# Side-chain swaps in a minibinder for a ribose-5-phosphate isomerase domain

The target is a bacterial protein containing a ribose-5-phosphate isomerase C-terminal domain: MILHALEKVASEKGFSVDNYGMYSAEDQCQLTYVQVGILAAVLLNAGAADYVITGCGTGEGAMLACNSFPGVICGHVEDALDAYTFAQINDGNAIAIPFAKGFGWGGELNLEYIFEKLFAEESGQGYPRERAVPEQRNKRILDEVKK

The starting design is a 94-residue minibinder: RHIYAIRKNAPPDPEPVSESDLEFVEMVKARAVARYAAEVDDPDAVAEFRANVDDFFGALTNKMDRGGVRALRAGGEQAIDDVIRDFEIAFGVR

The binder's first strand pairs with target strands on both sides, around residues 16–21 and 50–54. Its helices cover a neighboring, largely hydrophobic surface that includes target I38, L39, V42, F69 and P70.

All structures and binding outcomes here come from computation, not measurement. Each variant is built on, and compared with, the best design so far, called the working design.

## D86N

Binder D86, in helix 4, rests against target F69. Exchanging its acid for an amide is predicted to be neutral. Asparagine keeps the same contact, which suggests that the charge matters little there. The working design stays as it is.

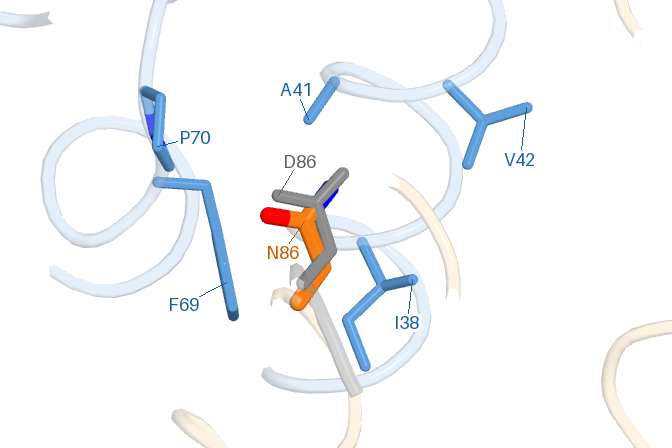
D86N near target I38, V42, F69 and P70, with the old side chain gray, the new one orange and target residues blue. Here and below, any dashes link polar atoms that lie close in one sampled model; the description keeps to bonds found in a majority of the models.

## R1F

At the binder's N-terminus, R1 only grazes target G21, M22, T32, Y33 and V36. The calculation disfavors phenylalanine here. The ring does pack against target T32, Y33, V36, G55 and C56, but the extra contact brings no predicted benefit, for reasons that are unclear. The swap is dropped.

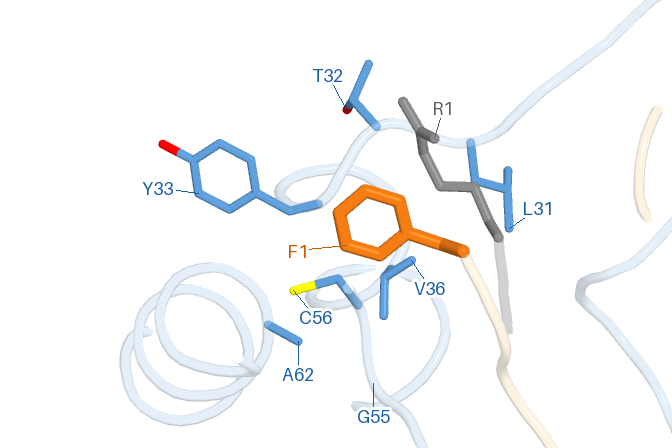
R1F among target T32, Y33, V36, G55 and C56.

## D65L

Binder D65 sits in helix 3 and has no lasting contact with the target. With leucine in its place, the modelled interface improves.

Leucine makes no steady contact either, but its binder neighbors K63 and M64 now reach target D18 and Y20, respectively. Binder F56 also shifts from target L39 and V42 toward Q35. The effect looks indirect: leucine favors helices more than aspartate does and may help seat this segment. D65L joins the working design.

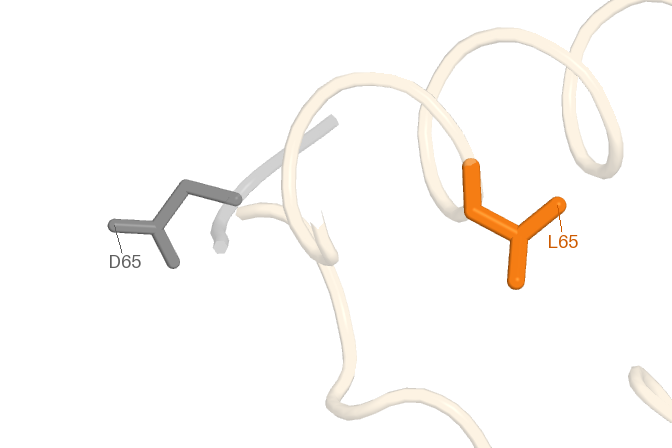
D65L, with the old binder laid onto the new pose and no target residue close enough to draw.

## F49Y

Binder F49, in helix 2, also makes no steady target contact. Adding a hydroxyl to its ring is predicted to be deleterious. Tyrosine stays away from the target, while binder K63 loses target Y20 and binder M64 loses target L31. The hydroxyl may disturb the binder's own packing, and F49 is kept.

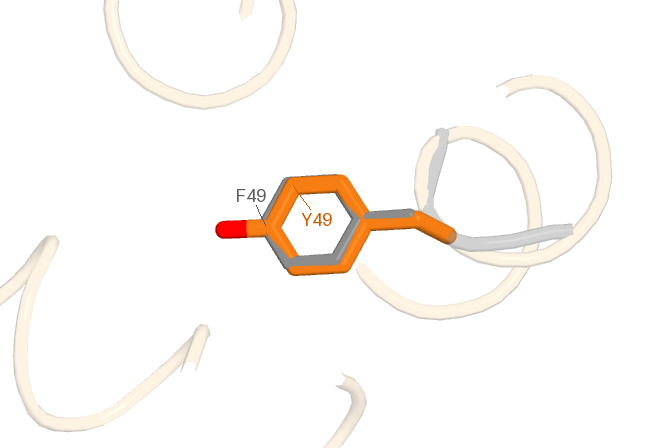
F49Y, with the old binder overlaid on the new pose and no target residue near enough to show.

## F87Y

The same chemical change comes to helix 4, where binder F87 packs against target I38. The modelled interface deteriorates sharply. Tyrosine loses I38 and only brushes target V42, and the K63 and M64 contacts with target Y20 and L31 go too. A hydroxyl is costly to bury without a hydrogen-bond partner, which may be the problem on this greasy patch. F87 stays.

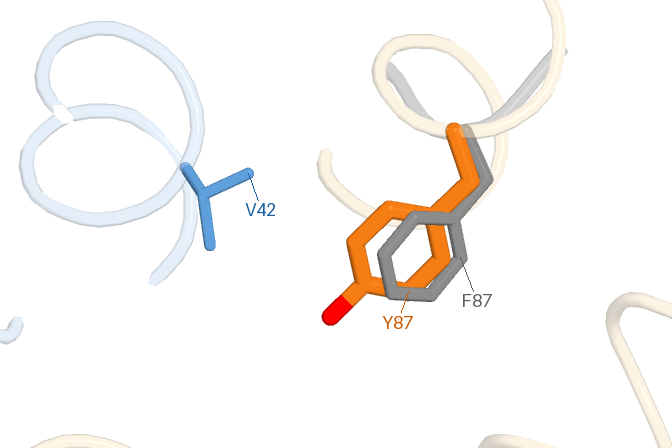
F87Y beside target V42, with the old binder laid onto the new pose.

## R1P/H2Y/A71L

Binder R1 lightly touches target G21, M22, L31 and G55. Binder H2, in the strand, packs on target I2 and F99 and hydrogen-bonds to the backbone of T54. In helix 3, A71 skims target V42, A46 and A48.

The trio is predicted to be severely damaging and is discarded. No reliable bound arrangement emerges, so there are no new contacts to read. A stiffened terminus or crowding by either larger side chain could be responsible.

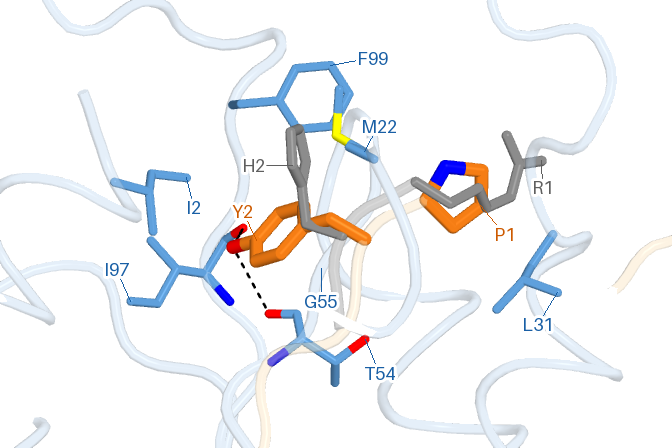
R1P and H2Y with target I2, M22, L31, T54, G55 and F99.

## D55E

Binder D55, in helix 2, makes glancing contact with target Q35. Lengthening it to glutamate is disfavored by the calculation. The Q35 contact remains marginal, while binder I3 loses a backbone hydrogen bond to target G21 and its packing on V36. Nothing local explains these distant losses, and the swap is not kept.

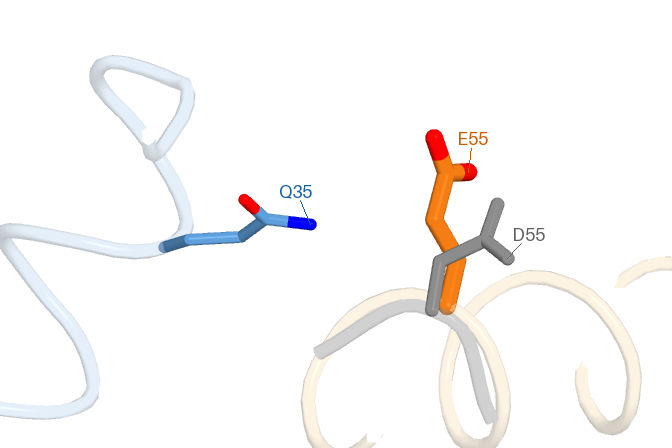
D55E next to target Q35.

## K8R/D55T/A90G

Just past the strand, binder K8 packs on target F15 and D50 and hydrogen-bonds with D50 through the backbone. Binder D55 grazes target Q35, and A90 in helix 4 sits against target I38 and F69. Together, the swaps are predicted to be deleterious.

Arginine preserves the lysine's contacts, but threonine loses Q35, glycine has little hold on I38 or F69, and binder F56 slips off I38. Removing a packed methyl group from a helix is a plausible cost, though A90G is not tested alone. None is carried forward.

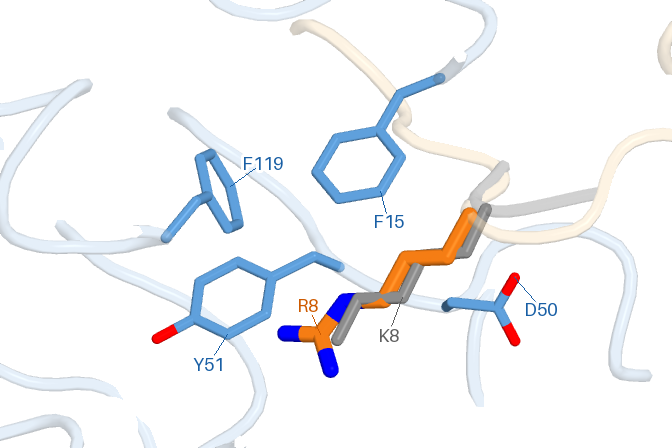
K8R with target F15, D50, Y51 and F119.

## R1H/E48R/V83A

Binder R1 is only loosely against the target, E48 in helix 2 has no steady contact, and V83 in helix 4 packs on target V42. The calculation favors this combination.

Histidine hydrogen-bonds to the backbone of target L31 and packs on Y33, V36 and C56. R48 makes no lasting contact, and A83 eases away from V42. Elsewhere, binder A79 meets target A46, and binder R85 bonds to the backbone of target K147. A compact ring that can both pack and hydrogen-bond seems well suited to position 1, but the credit cannot be divided. All three enter the working design.

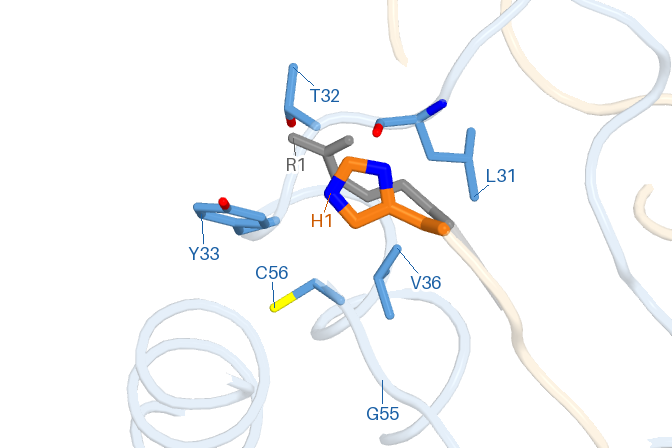
R1H among target L31, Y33, V36 and C56.

## D55E on the updated design

Binder D55 still just reaches target Q35, and glutamate is tried again. This time it is predicted to be tolerated, with no clear gain. The contact stays faint and the rest of the interface holds, so the earlier penalty apparently depends on the surrounding sequence. D55 remains.

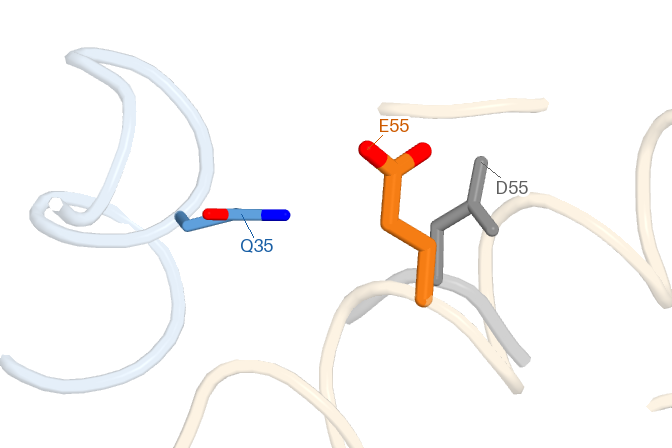
D55E and target Q35 in the updated design.

## M64V

Binder M64, in helix 3, spans target Y20, L31 and L39. Valine is strongly disfavored by the calculation. It keeps Y20 and L39 but no longer reaches L31. Methionine's long, flexible chain probably fills this space in a way that a short, branched one cannot, and valine is also a poorer helix former. M64 is retained.

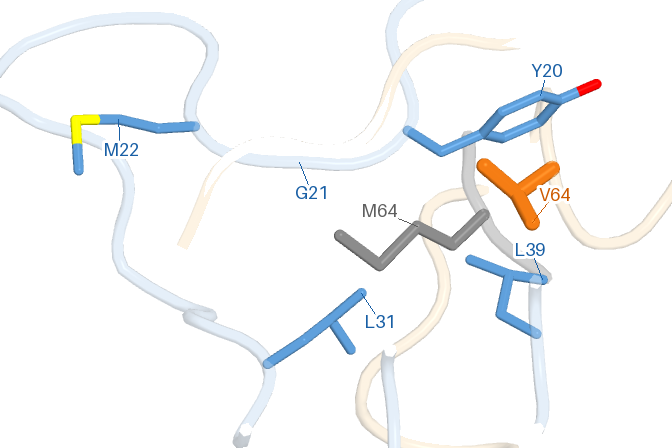
M64V with target Y20, L31 and L39.

## H1R/R50E/L65E

Binder H1 bonds to the backbone of target L31 and packs on Y33, V36 and C56, while binder R50 (helix 2) and L65 have no steady target contact. With all three swapped, the modelled interface deteriorates.

Arginine lies against target T32 and Y33 without histidine's hydrogen bond, neither glutamate engages the target, and binder M64 loses L31. This fits a useful role for H1, although the new acids could also contribute. The working design is unchanged.

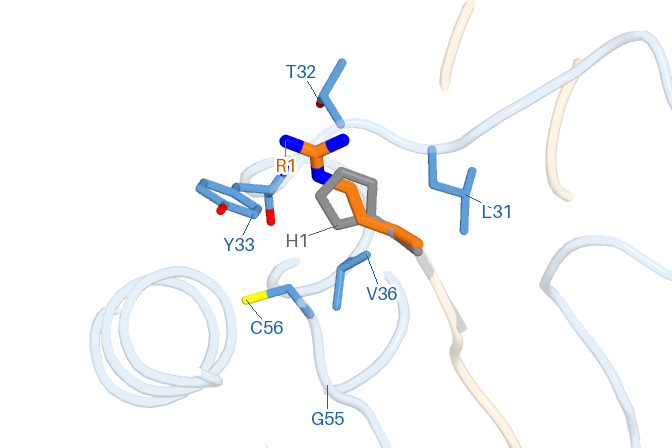
H1R near target L31, T32, Y33 and V36.

## H1Y/N9D/A83S

Binder H1 again starts from its bond to target L31 and its packing nearby. Binder N9, in a loop, brushes target D50, and A83 brushes target V42. This set is predicted to be highly damaging.

Tyrosine packs on target Y33, V36, C56 and A62 but lacks the hydrogen bond. D9 drifts from D50, perhaps through charge repulsion, and S83 puts a hydroxyl near hydrophobic V42. The salt bridge from binder R7 to target D18 also disappears. Any of these could matter, and the variant is set aside.

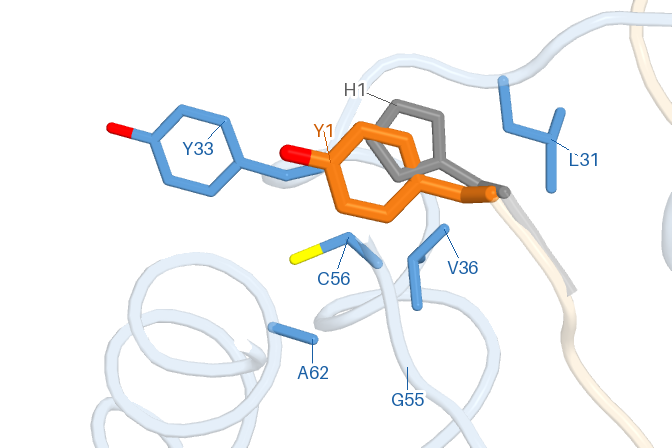
H1Y with target L31, Y33, V36, C56 and A62.

## K8L/F56R/F87M

Binder K8 contacts target F15 and D50, F56 in helix 2 packs on target Q35 and I38, and F87 also meets I38. The calculation disfavors these swaps by a wide margin and cannot place the binder with confidence. Taking two aromatic rings off I38 while bringing in a charge is a likely cause, though K8L may share the blame. All three are dropped.

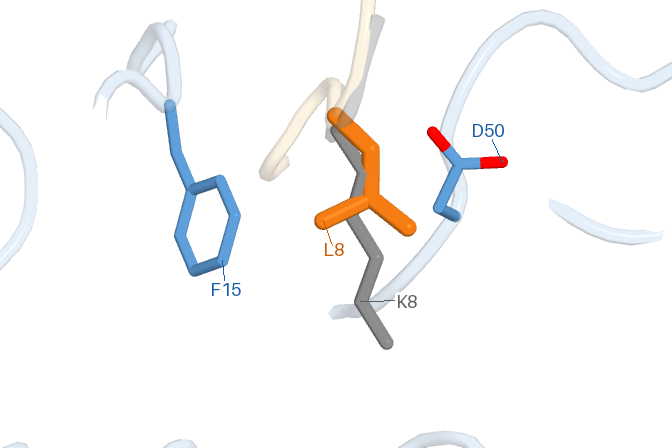
K8L beside target F15 and D50.

## L60N

Binder L60, in the loop before helix 3, packs against target L31. Asparagine is predicted to be deleterious. It leaves L31 and only grazes target Y20, and binder M64 loses both of those residues. L60 and M64 seem to act as one hydrophobic cluster that a polar amide disrupts. L60 stays.

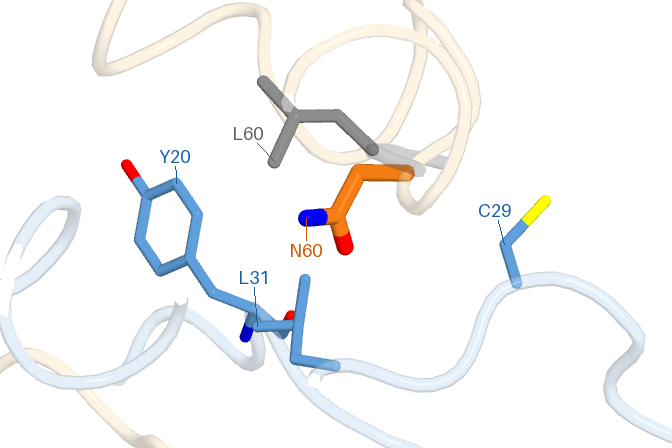
L60N near target Y20, C29 and L31.

## Y4F/I6L/D86L

In the binder's strand, Y4 packs on target I2, L3, L6, V17, N19 and I53, and I6 on target L6, F15 and Y51. Binder D86 rests on target F69. The modelled interface deteriorates with these swaps.

F4 keeps the tyrosine's contacts, the leucine at position 6 adds target F119, and L86 spreads onto target A41, V42 and P70. However, binder L72 and A79 lose target V42 and A46, respectively. The added packing may come at the expense of the helices' fit, but no single swap can be blamed. None is kept.

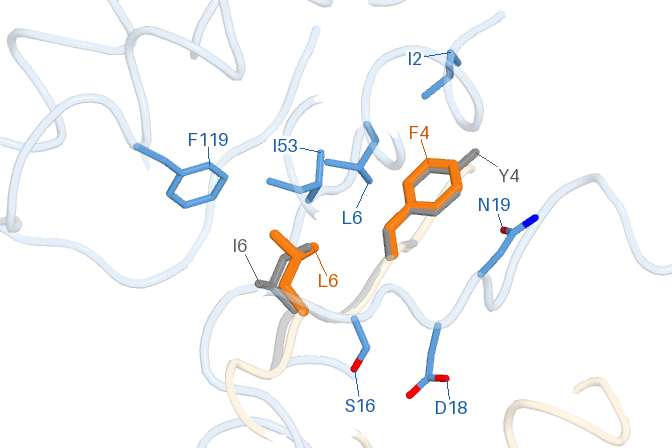
Y4F and I6L with target I2, L6, N19, I53 and F119.

## A71M

Binder A71 lies at the edge of contact with target L43, A46 and A48. Methionine is predicted to be very damaging, leaving no dependable model of the complex. There is probably too little room for a long side chain, which would also fit the earlier variant containing A71L. Alanine remains.

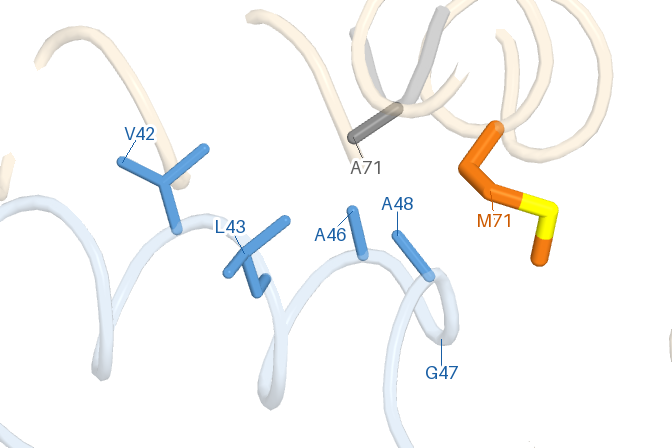
A71M facing target V42, L43, A46 and A48.

## G68A

Binder G68, in helix 3, just reaches target L43. Adding a methyl group is predicted to be advantageous. Alanine lightly touches target L39, V42 and L43, and binder R7 gains packing against target D18. The methyl may fill a small gap while steadying the helix. G68A is carried forward.

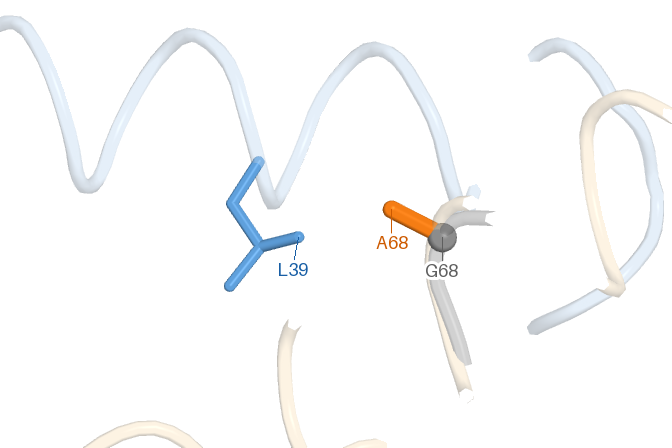
G68A beside target L39.

## The final design

The best design overall carries R1H/E48R/D65L/G68A/V83A: HHIYAIRKNAPPDPEPVSESDLEFVEMVKARAVARYAAEVDDPDAVARFRANVDDFFGALTNKMLRGAVRALRAGGEQAIDDAIRDFEIAFGVR

The calculation favors it strongly over the starting design, and its interface is predicted with confidence.

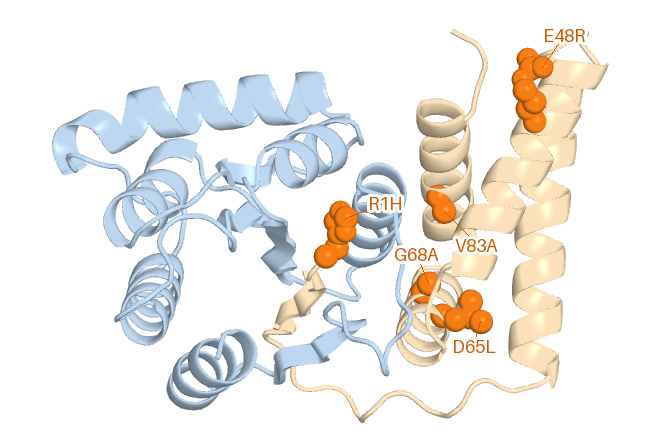
The final complex, with the target pale blue, the binder pale orange and side chains that differ from the start as orange spheres.

## What the target wants

The predictions favor a binder strand that pairs with the target on both sides, with H2, I3, Y4 and I6 supplying packing and R7 forming a salt bridge to target D18. At binder position 1, histidine bonded to the backbone of target L31 features in the best designs, although it is never tested alone. Variants with larger aromatic rings there fare worse.

On the helical side, the models favor binder L60 and the long M64 near target L31, Y20 and L39. They keep phenylalanines at binder 56 and 87 against target I38, with I89 and A90 covering target F69. Alanine suits binder 68 and 71, facing the target helix around L43. Leucine is favored over aspartate at binder 65, even without steady target contact.

The calculations argue against polar groups at binder 60 and 87, a hydroxyl on F49, a short branched residue at 64 and bulk at 71. Extra hydrophobic contact alone is no guarantee of better predicted binding.